Client: The target is a MoaD family protein from Vulcanisaeta: MRIKVKFFGDLYELVGAFRIELETPNGLSIRDLIDLISHTFNPKFAEAVLDGDGRLRGEYVVLVNGKAIEWLNGLATKLNDNDEVVFLPPAEGG

The starting binder is a nanobody: QVQLVESGGGLVQPGGSLRLSCAASGITSDDYLAGWYRQAPGKQRELVARSLSDGRIVYADSVKGRFTISRDNDKSTVYLQMNSLKPEDTAVYYCNIIENTDGTWYVRGSWGQGTQVTVSS

The predicted pose of the binder on its target:
């Protein structure tokens, strides 16, 4: 299946491009997508977005078709063909 | 399908130089970016150098100032110039390519076989 992914801020620098389309296995979860991006581009991607327990760092937001994954199945959220995933880093300041 | 063929590896002494090549046959546009990676035995593949879509190049701290990424004038071949080589640079080196179509970047091809670089006295 084909997944569109957008990267902002420090995540853009780890990947090299703002908008990427990936060809993935069917039934890929958000967790699997994070691993795929890390193996494809930069292992530091997973370190940036996941904590030591393998949970999404609280300052990051992951959207699937505009909906935050905490309103879905979290990192276990399964993706469908042509889904758009957005990785939003923490806002600056405070 | 894009096929990636890495070459230019070999055995060199510490302080030596090598130039790696990445031939990306099957690329259909001039609008592509390359990344160079390396993998030592028993270790995870790590980024060495990558061109970004805004024109910047990112290097791993361990190679900064010693390695330089570049492209051929015909834009079908990407190079990694490696100077002042150290034993810690010993690894299989790989390239990857992303290609732009209408503002979206696509990963093209699979990882190749790589080219072995061995730095030993």
């Amino acid at each position: 299946m084909r997944i569109k992914v957008k990267f902002f801020g420090d995540l853009y620098e780890l990947v090299g491009a703002f908008r990427i389309e990936l060809e993935t296995p069917n039934g890929l979860s958000i967790r699997d997508l994070i691993d795929l991006i890390s193996h494809t581009f930069n292992p530091k991607f997973a370190e940036a977005v996941l904590d030591g327990d393998g949970r999404l760092r609280g300052e990051y937001v992951v959207l699937v078709n505009g909906k935050a994954i905490e309103w879905l199945n979290g990192l276990a959220t399964k993706l469908n063909d042509n889904d758009e995933v957005v990785f939003l880093p923490p806002a600056e300041g405070g | 399908q894009v096929q990636l063929v890495e070459s230019g590896g070999g055995l060199v002494q510490p302080g030596g130089s090598l130039r790696l090549s990445c031939a990306a046959s099957g690329i259909t546009s001039d609008d592509y970016l390359a990344g160079w990676y390396r993998q030592a035995p028993g270790k995870q593949r790590e980024l060495v150098a990558r061109s970004l879509s805004d024109g910047r190049i990112v290097y791993a701290d361990s190679v900064k100032g010693r390695f330089t990424i570049s492209r051929d004038n015909d834009k079908s071949t990407v190079y990694l110039q490696m100077n002042s080589l150290k034993p810690e640079d010993t690894a299989v080196y790989y390239c990857n390519i992303i290609e732009n179509t209408d503002g979206t970047w696509y990963v093209r091809g699979s990882w190749g076989q790589g080219t072995q670089v061995t730095v030993s006295s």

Where do they meet?

Consultant: The site spans a target strand, R19 to E23, with R2 nearby; a loop at G16 and A17; and the mostly helical stretches E13 to V15 and H39 to P43. The nanobody's CDR3 runs along the strand, CDR2 reaches the loop, and both place side chains against target F41. Numbering is sequential along each chain and follows no antibody scheme. All structures and binding effects here are computed estimates that only experiments could confirm.

Client: Call the best design so far the template. Binder L52, in CDR2, only grazes target G16. What does the replacement L52K do?

Consultant: It performs about level with the template in silico, so leucine stays. The lysine hydrogen-bonds to the G16 backbone, and contacts appear elsewhere with target H39 and F41, but binder S53 loses its own bond to G16. The gains and the loss may cancel.

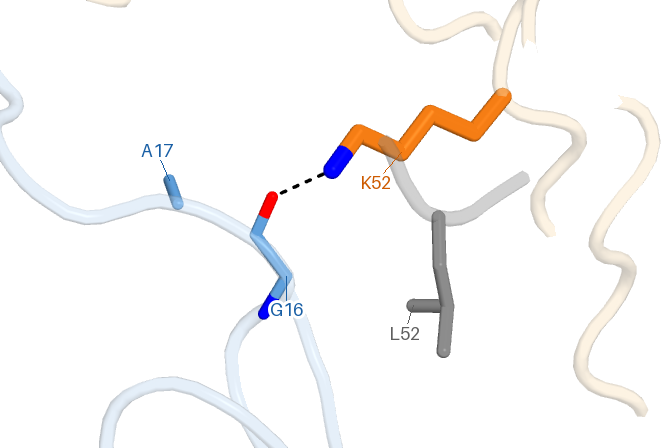
L52K beside target G16 and A17, with the old side chain gray, the new one orange and target residues blue. Dashes in these pictures mark polar contacts in a single prediction; the description keeps to bonds found in a majority of the models.

Client: Binder S53 hydrogen-bonds to that G16 backbone. What about S53L?

Consultant: This design underperforms in silico. It has no reliable placement on the target, so its contacts are unknown. Leucine lacks serine's hydroxyl and may be too bulky so near the loop.

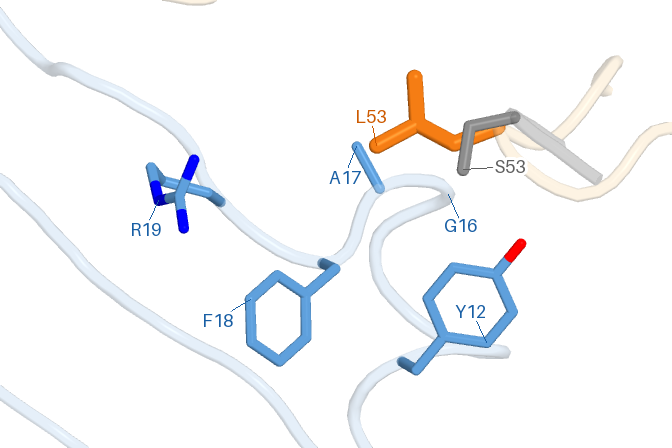
S53L with target Y12 and G16 to R19.

Client: And S53T+V58M? Besides the serine bonded to G16, that changes a CDR2 valine with no consistent target contact.

Consultant: It underperforms by a wide margin in silico, and the complex is too uncertain to interpret. Threonine keeps a hydroxyl but adds a methyl that could crowd the loop, though this pair cannot separate that from the methionine's effect.

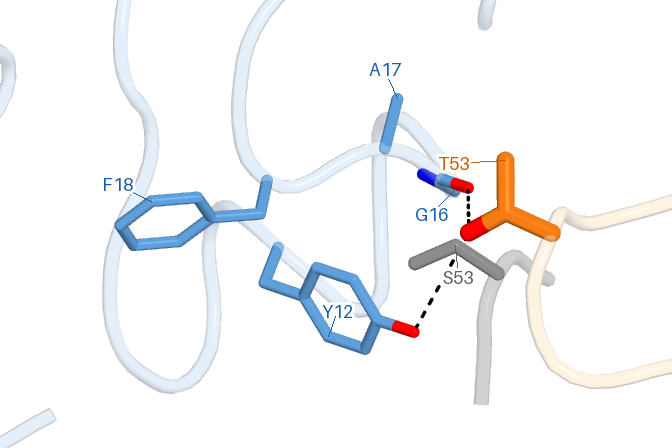
S53T near target Y12, G16, A17 and F18.

Client: In CDR3, I98 rests against target F41. How does I98E fare?

Consultant: It heavily underperforms the template in silico, with no dependable binding arrangement. A carboxylate is costly to pull out of water, and a phenylalanine ring probably offers it little in return.

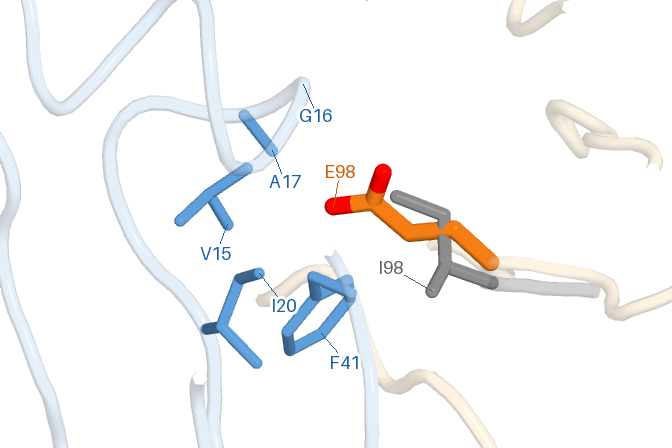
I98E among target V15, A17, I20 and F41.

Client: Binder G109, further along CDR3, has no lasting contact with the target. What happens with G109D?

Consultant: The design outperforms the template in silico and takes its place. D109 lies against target E23 and hydrogen-bonds to it through its own backbone. Both residues are acidic, so charge attraction between them is no explanation. Replacing a flexible glycine may instead steady this end of CDR3 along the strand.

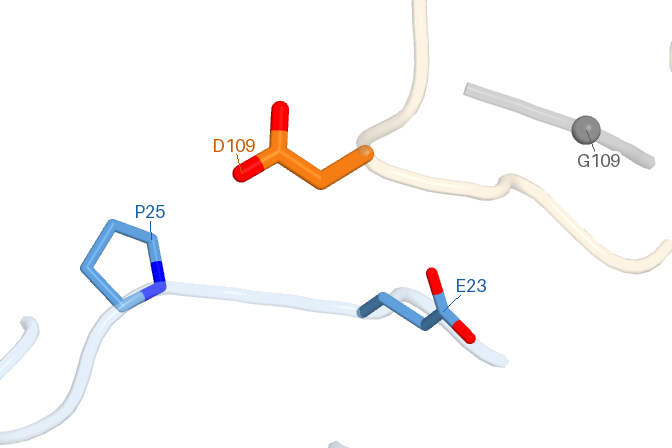
G109D beside target E23 and P25.

Client: With D109 in place, binder L52 brushes target E13 to V15 and F41, while Y106 in CDR3 leans on target E21. What about L52K+Y106K?

Consultant: In silico, the pair underperforms. K106 forms a salt bridge with E21, K52 bonds to the target's G16 backbone, and contacts grow at target I20 and F41. However, binder R50, S53 and R56 lose their hydrogen bonds to the backbone of target T40, G16 and E13, respectively. That rearrangement of CDR2 may cost more than the new contacts supply.

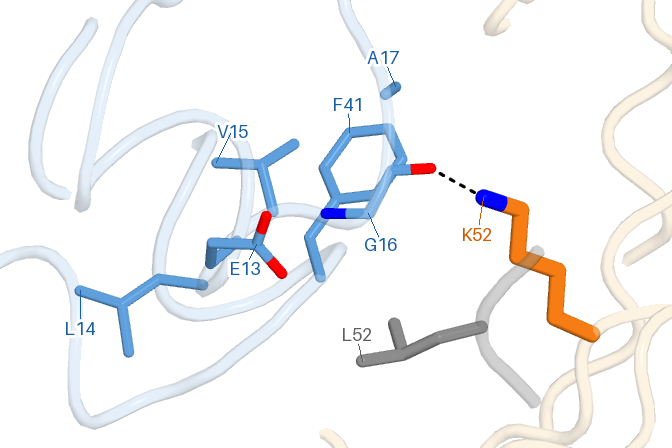
L52K with target E13 to A17 and F41.

Client: Binder R108, in CDR3, sits against target E23. What does R108W give?

Consultant: A design that underperforms in silico. Tryptophan still lies on E23, so the contacts alone don't explain it. Arginine's positive charge plausibly suits that acidic neighbor better.

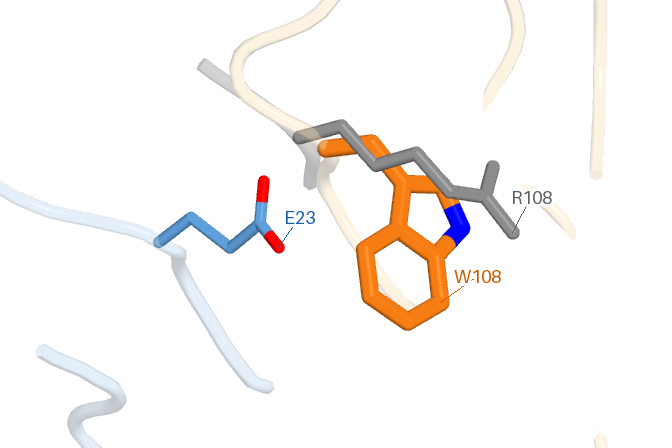
R108W next to target E23.

Client: How about S53G+Y106E, replacing the serine bonded to target G16 and the tyrosine on target E21?

Consultant: Together they outperform the template in silico, and both are carried forward with D109. G53 bonds to G16 backbone to backbone, which needs no side chain. E106 makes a salt bridge with target R2, though it sits near the negative E21. Elsewhere, binder L47 meets target P43, binder R108 approaches the positive R2, and D109 no longer rests on E23 but keeps its hydrogen bond. A snug loop fit and the salt bridge could each help, and neither replacement can be credited alone.

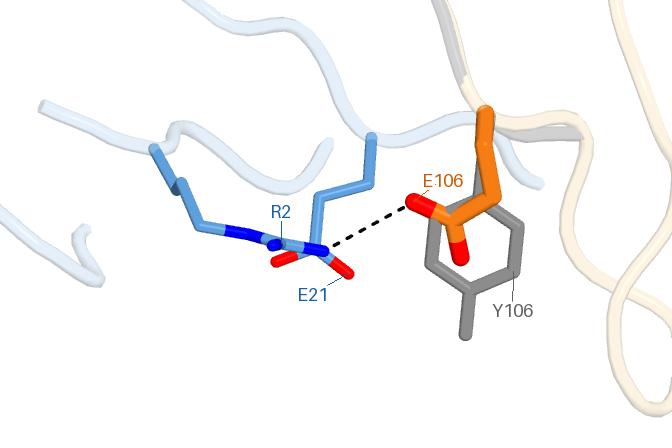
Y106E with target R2 and E21.

Client: In this template, binder G53 has that backbone bond and V58 touches target N42. What does G53H+V58Y do?

Consultant: It underperforms severely in silico, and no trustworthy complex emerges. Both replacements put rings where small residues meet the target, so crowding at either position is plausible.

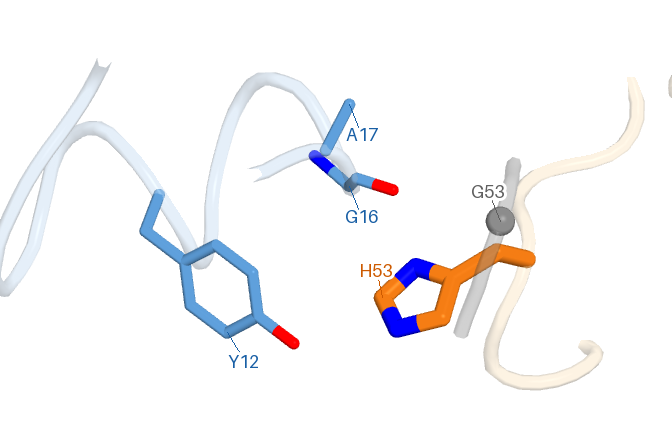
G53H near target Y12, G16 and A17.

Client: Binder L52 now nestles against target V15. And L52S?

Consultant: The serine design greatly underperforms in silico, leaving the nanobody's placement unresolved. Serine is probably too short to cover V15. Lysine, tolerated in the starting design, at least has a long hydrocarbon stem.

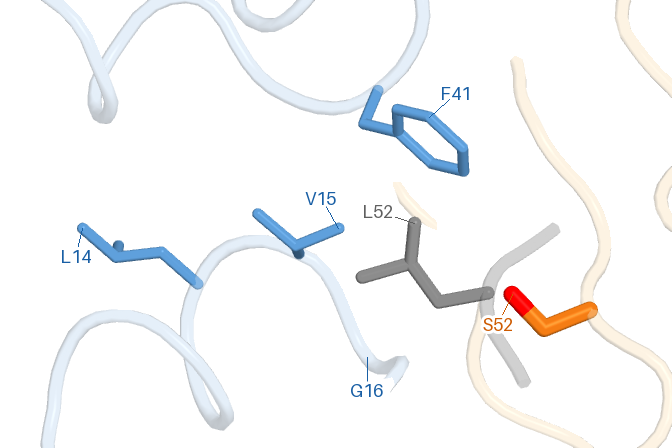
L52S with target L14, V15, G16 and F41.

Client: Binder R108 still touches target E23, but lies near the like charge of target R2. What about R108I?

Consultant: That underperforms by a large margin in silico. Isoleucine hardly reaches E23, binder D109 loses its backbone bond to that residue, and binder V107 loses touch with target T40. Arginine seems to help seat this stretch of CDR3, outweighing any repulsion from R2.

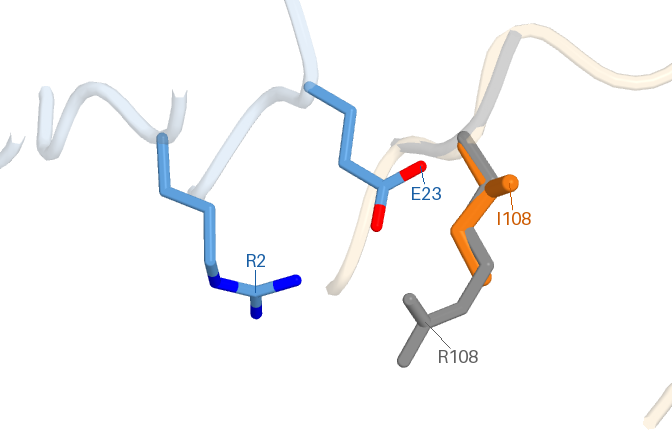
R108I with target R2 and E23.

Client: R56, in CDR2, hydrogen-bonds to the backbone of target E13. Suppose it changes along with the arginine on E23, as R56S+R108H?

Consultant: In silico this design underperforms sharply, with no clear docking to inspect. Serine likely cannot reach E13, and histidine is shorter than arginine and mostly uncharged. Either or both could be responsible.

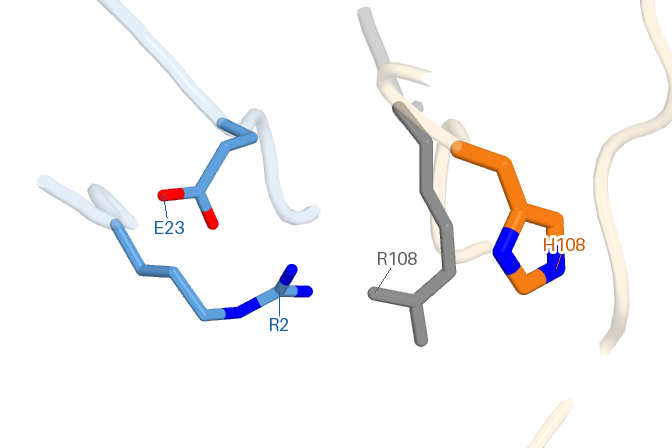
R108H with target R2 and E23.

Client: What does L52I do to the leucine that meets target V15?

Consultant: The isomer underperforms the template in silico. It keeps V15 and adds target G16, but binder L47 comes away from target P43. Branching closer to the backbone may shift how the nanobody sits.

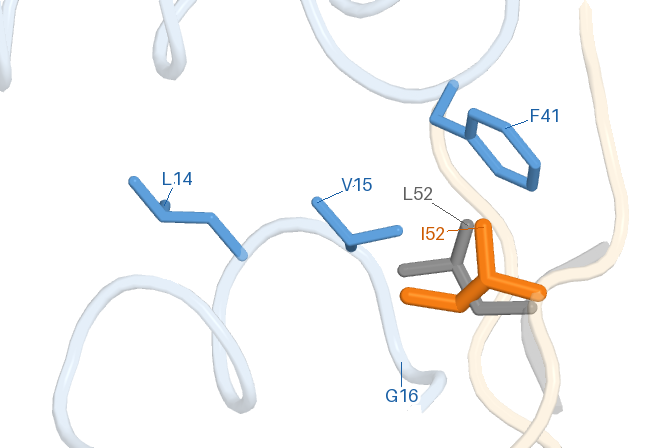
L52I among target L14, V15, G16 and F41.

Client: Binder D102, in CDR3, skims target R19. How does D102N compare?

Consultant: It roughly matches the template in silico, and D102 is retained. Asparagine makes the same glancing contact, suggesting that the charge matters little at this edge of the interface.

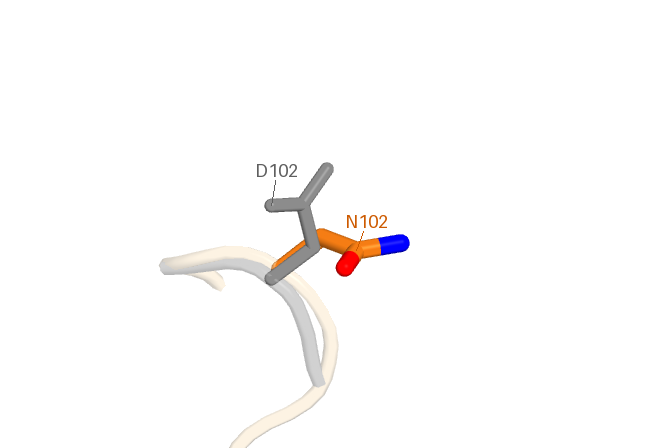
D102N, with no target residue close enough to be drawn.

Client: And G53T, at the glycine whose backbone pairs with target G16?

Consultant: It strongly underperforms in silico, yielding no credible bound structure. This replacement stands alone, so position 53 accounts for the drop. Every design with leucine, threonine or histidine here falls behind, which suggests room only for something as small as glycine or serine.

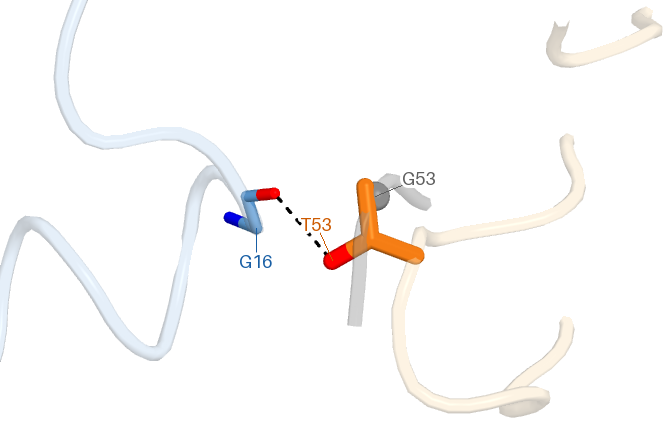
G53T beside target G16.

Client: R50, in CDR2, bonds to the backbone of target T40 and lies against F41. What about R50N?

Consultant: Asparagine underperforms arginine in silico. It keeps the T40 bond but loses F41, and binder V107 parts from T40. Added contacts with target I20 and E23, and more distance between binder R108 and target R2, don't compensate. Arginine's long stem probably matters as a cover for the aromatic ring.

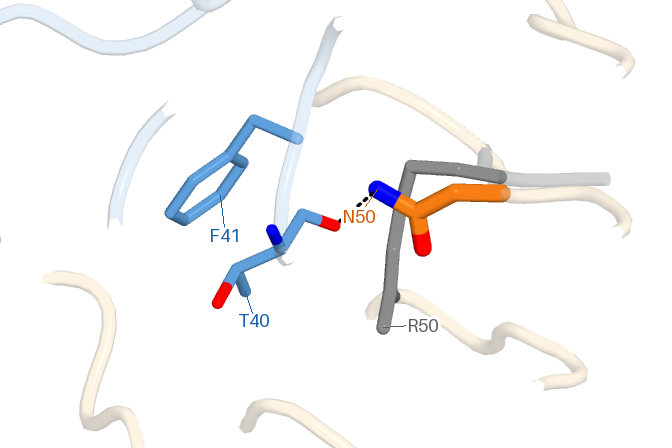
R50N with target T40 and F41.

Client: Binder V107 pairs its backbone with target E21 and E23, and its side chain sits among target L22, T40 and F41. What does V107I do?

Consultant: The design underperforms drastically in silico. All those contacts persist and target I20 is added, so they don't explain the result. One possibility is that valine already fills the space and the extra carbon strains the fit.

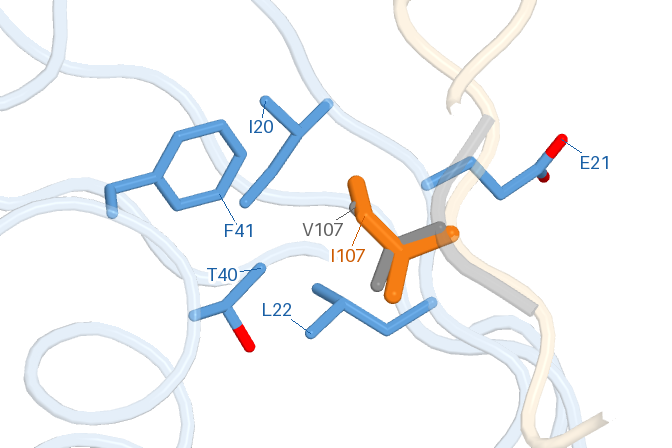
V107I among target I20, E21, L22, T40 and F41.

Client: Binder I98 contacts target F41, and E106 bridges to target R2 while close to E21. How does I98L+E106L fare?

Consultant: It underperforms the template by a long way in silico. L98 still meets F41 and L106 rests on E21, but the salt bridge is gone, as are the contacts of binder L47 with target P43 and binder V107 with target T40. The lost charge, the altered shape beside F41, or both may be the cause.

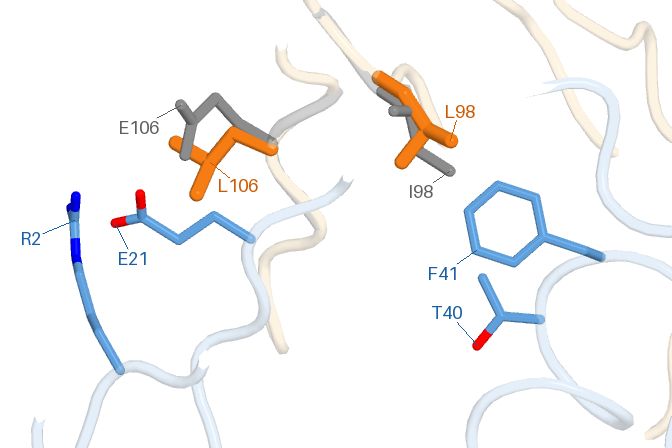
I98L+E106L with target R2, E21, T40 and F41.

Client: Which design is best overall?

Consultant: The one carrying S53G+Y106E+G109D: QVQLVESGGGLVQPGGSLRLSCAASGITSDDYLAGWYRQAPGKQRELVARSLGDGRIVYADSVKGRFTISRDNDKSTVYLQMNSLKPEDTAVYYCNIIENTDGTWEVRDSWGQGTQVTVSS

It far outperforms the starting nanobody in silico, although its interface is predicted with only moderate confidence.

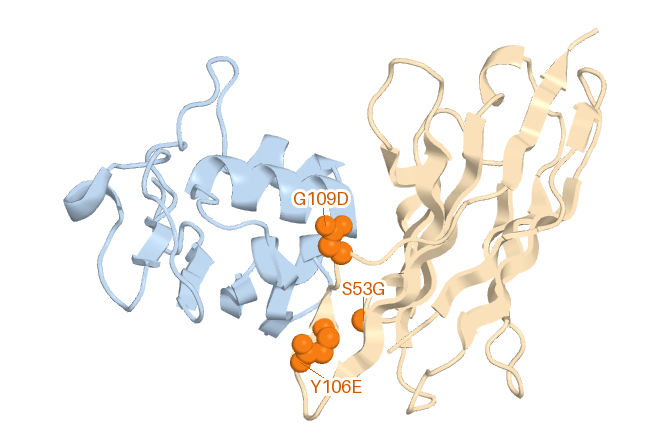
The whole final complex, with the target pale blue, the binder pale orange and side chains that differ from the start as orange spheres.

Client: What does this target want from a binder?

Consultant: The predictions favor a CDR3 that follows the target strand from R19 to E23, held by backbone hydrogen bonds from binder W105, V107 and D109. Aspartate is preferred to glycine at 109, and arginine to tryptophan or isoleucine at 108. Glutamate at 106, facing target R2, is favored in combination with glycine at 53.

Around target F41, they favor closely fitted nonpolar contact from binder V107, I98 and the long stem of R50. In CDR2, they favor leucine at 52 against target V15 and a very small residue at 53 against G16, with R56 reaching the target's E13 backbone. Framework residues Y37, R45 and L47 complete the modelled interface at target H39, T40 and P43, but their preferences are untested.

The predictions argue against bulk at binder position 53, a negative charge at 98, and short side chains at 50 or 52. Even conservative replacements such as V107I and L52I lose ground, so an added contact does not by itself mean stronger predicted binding.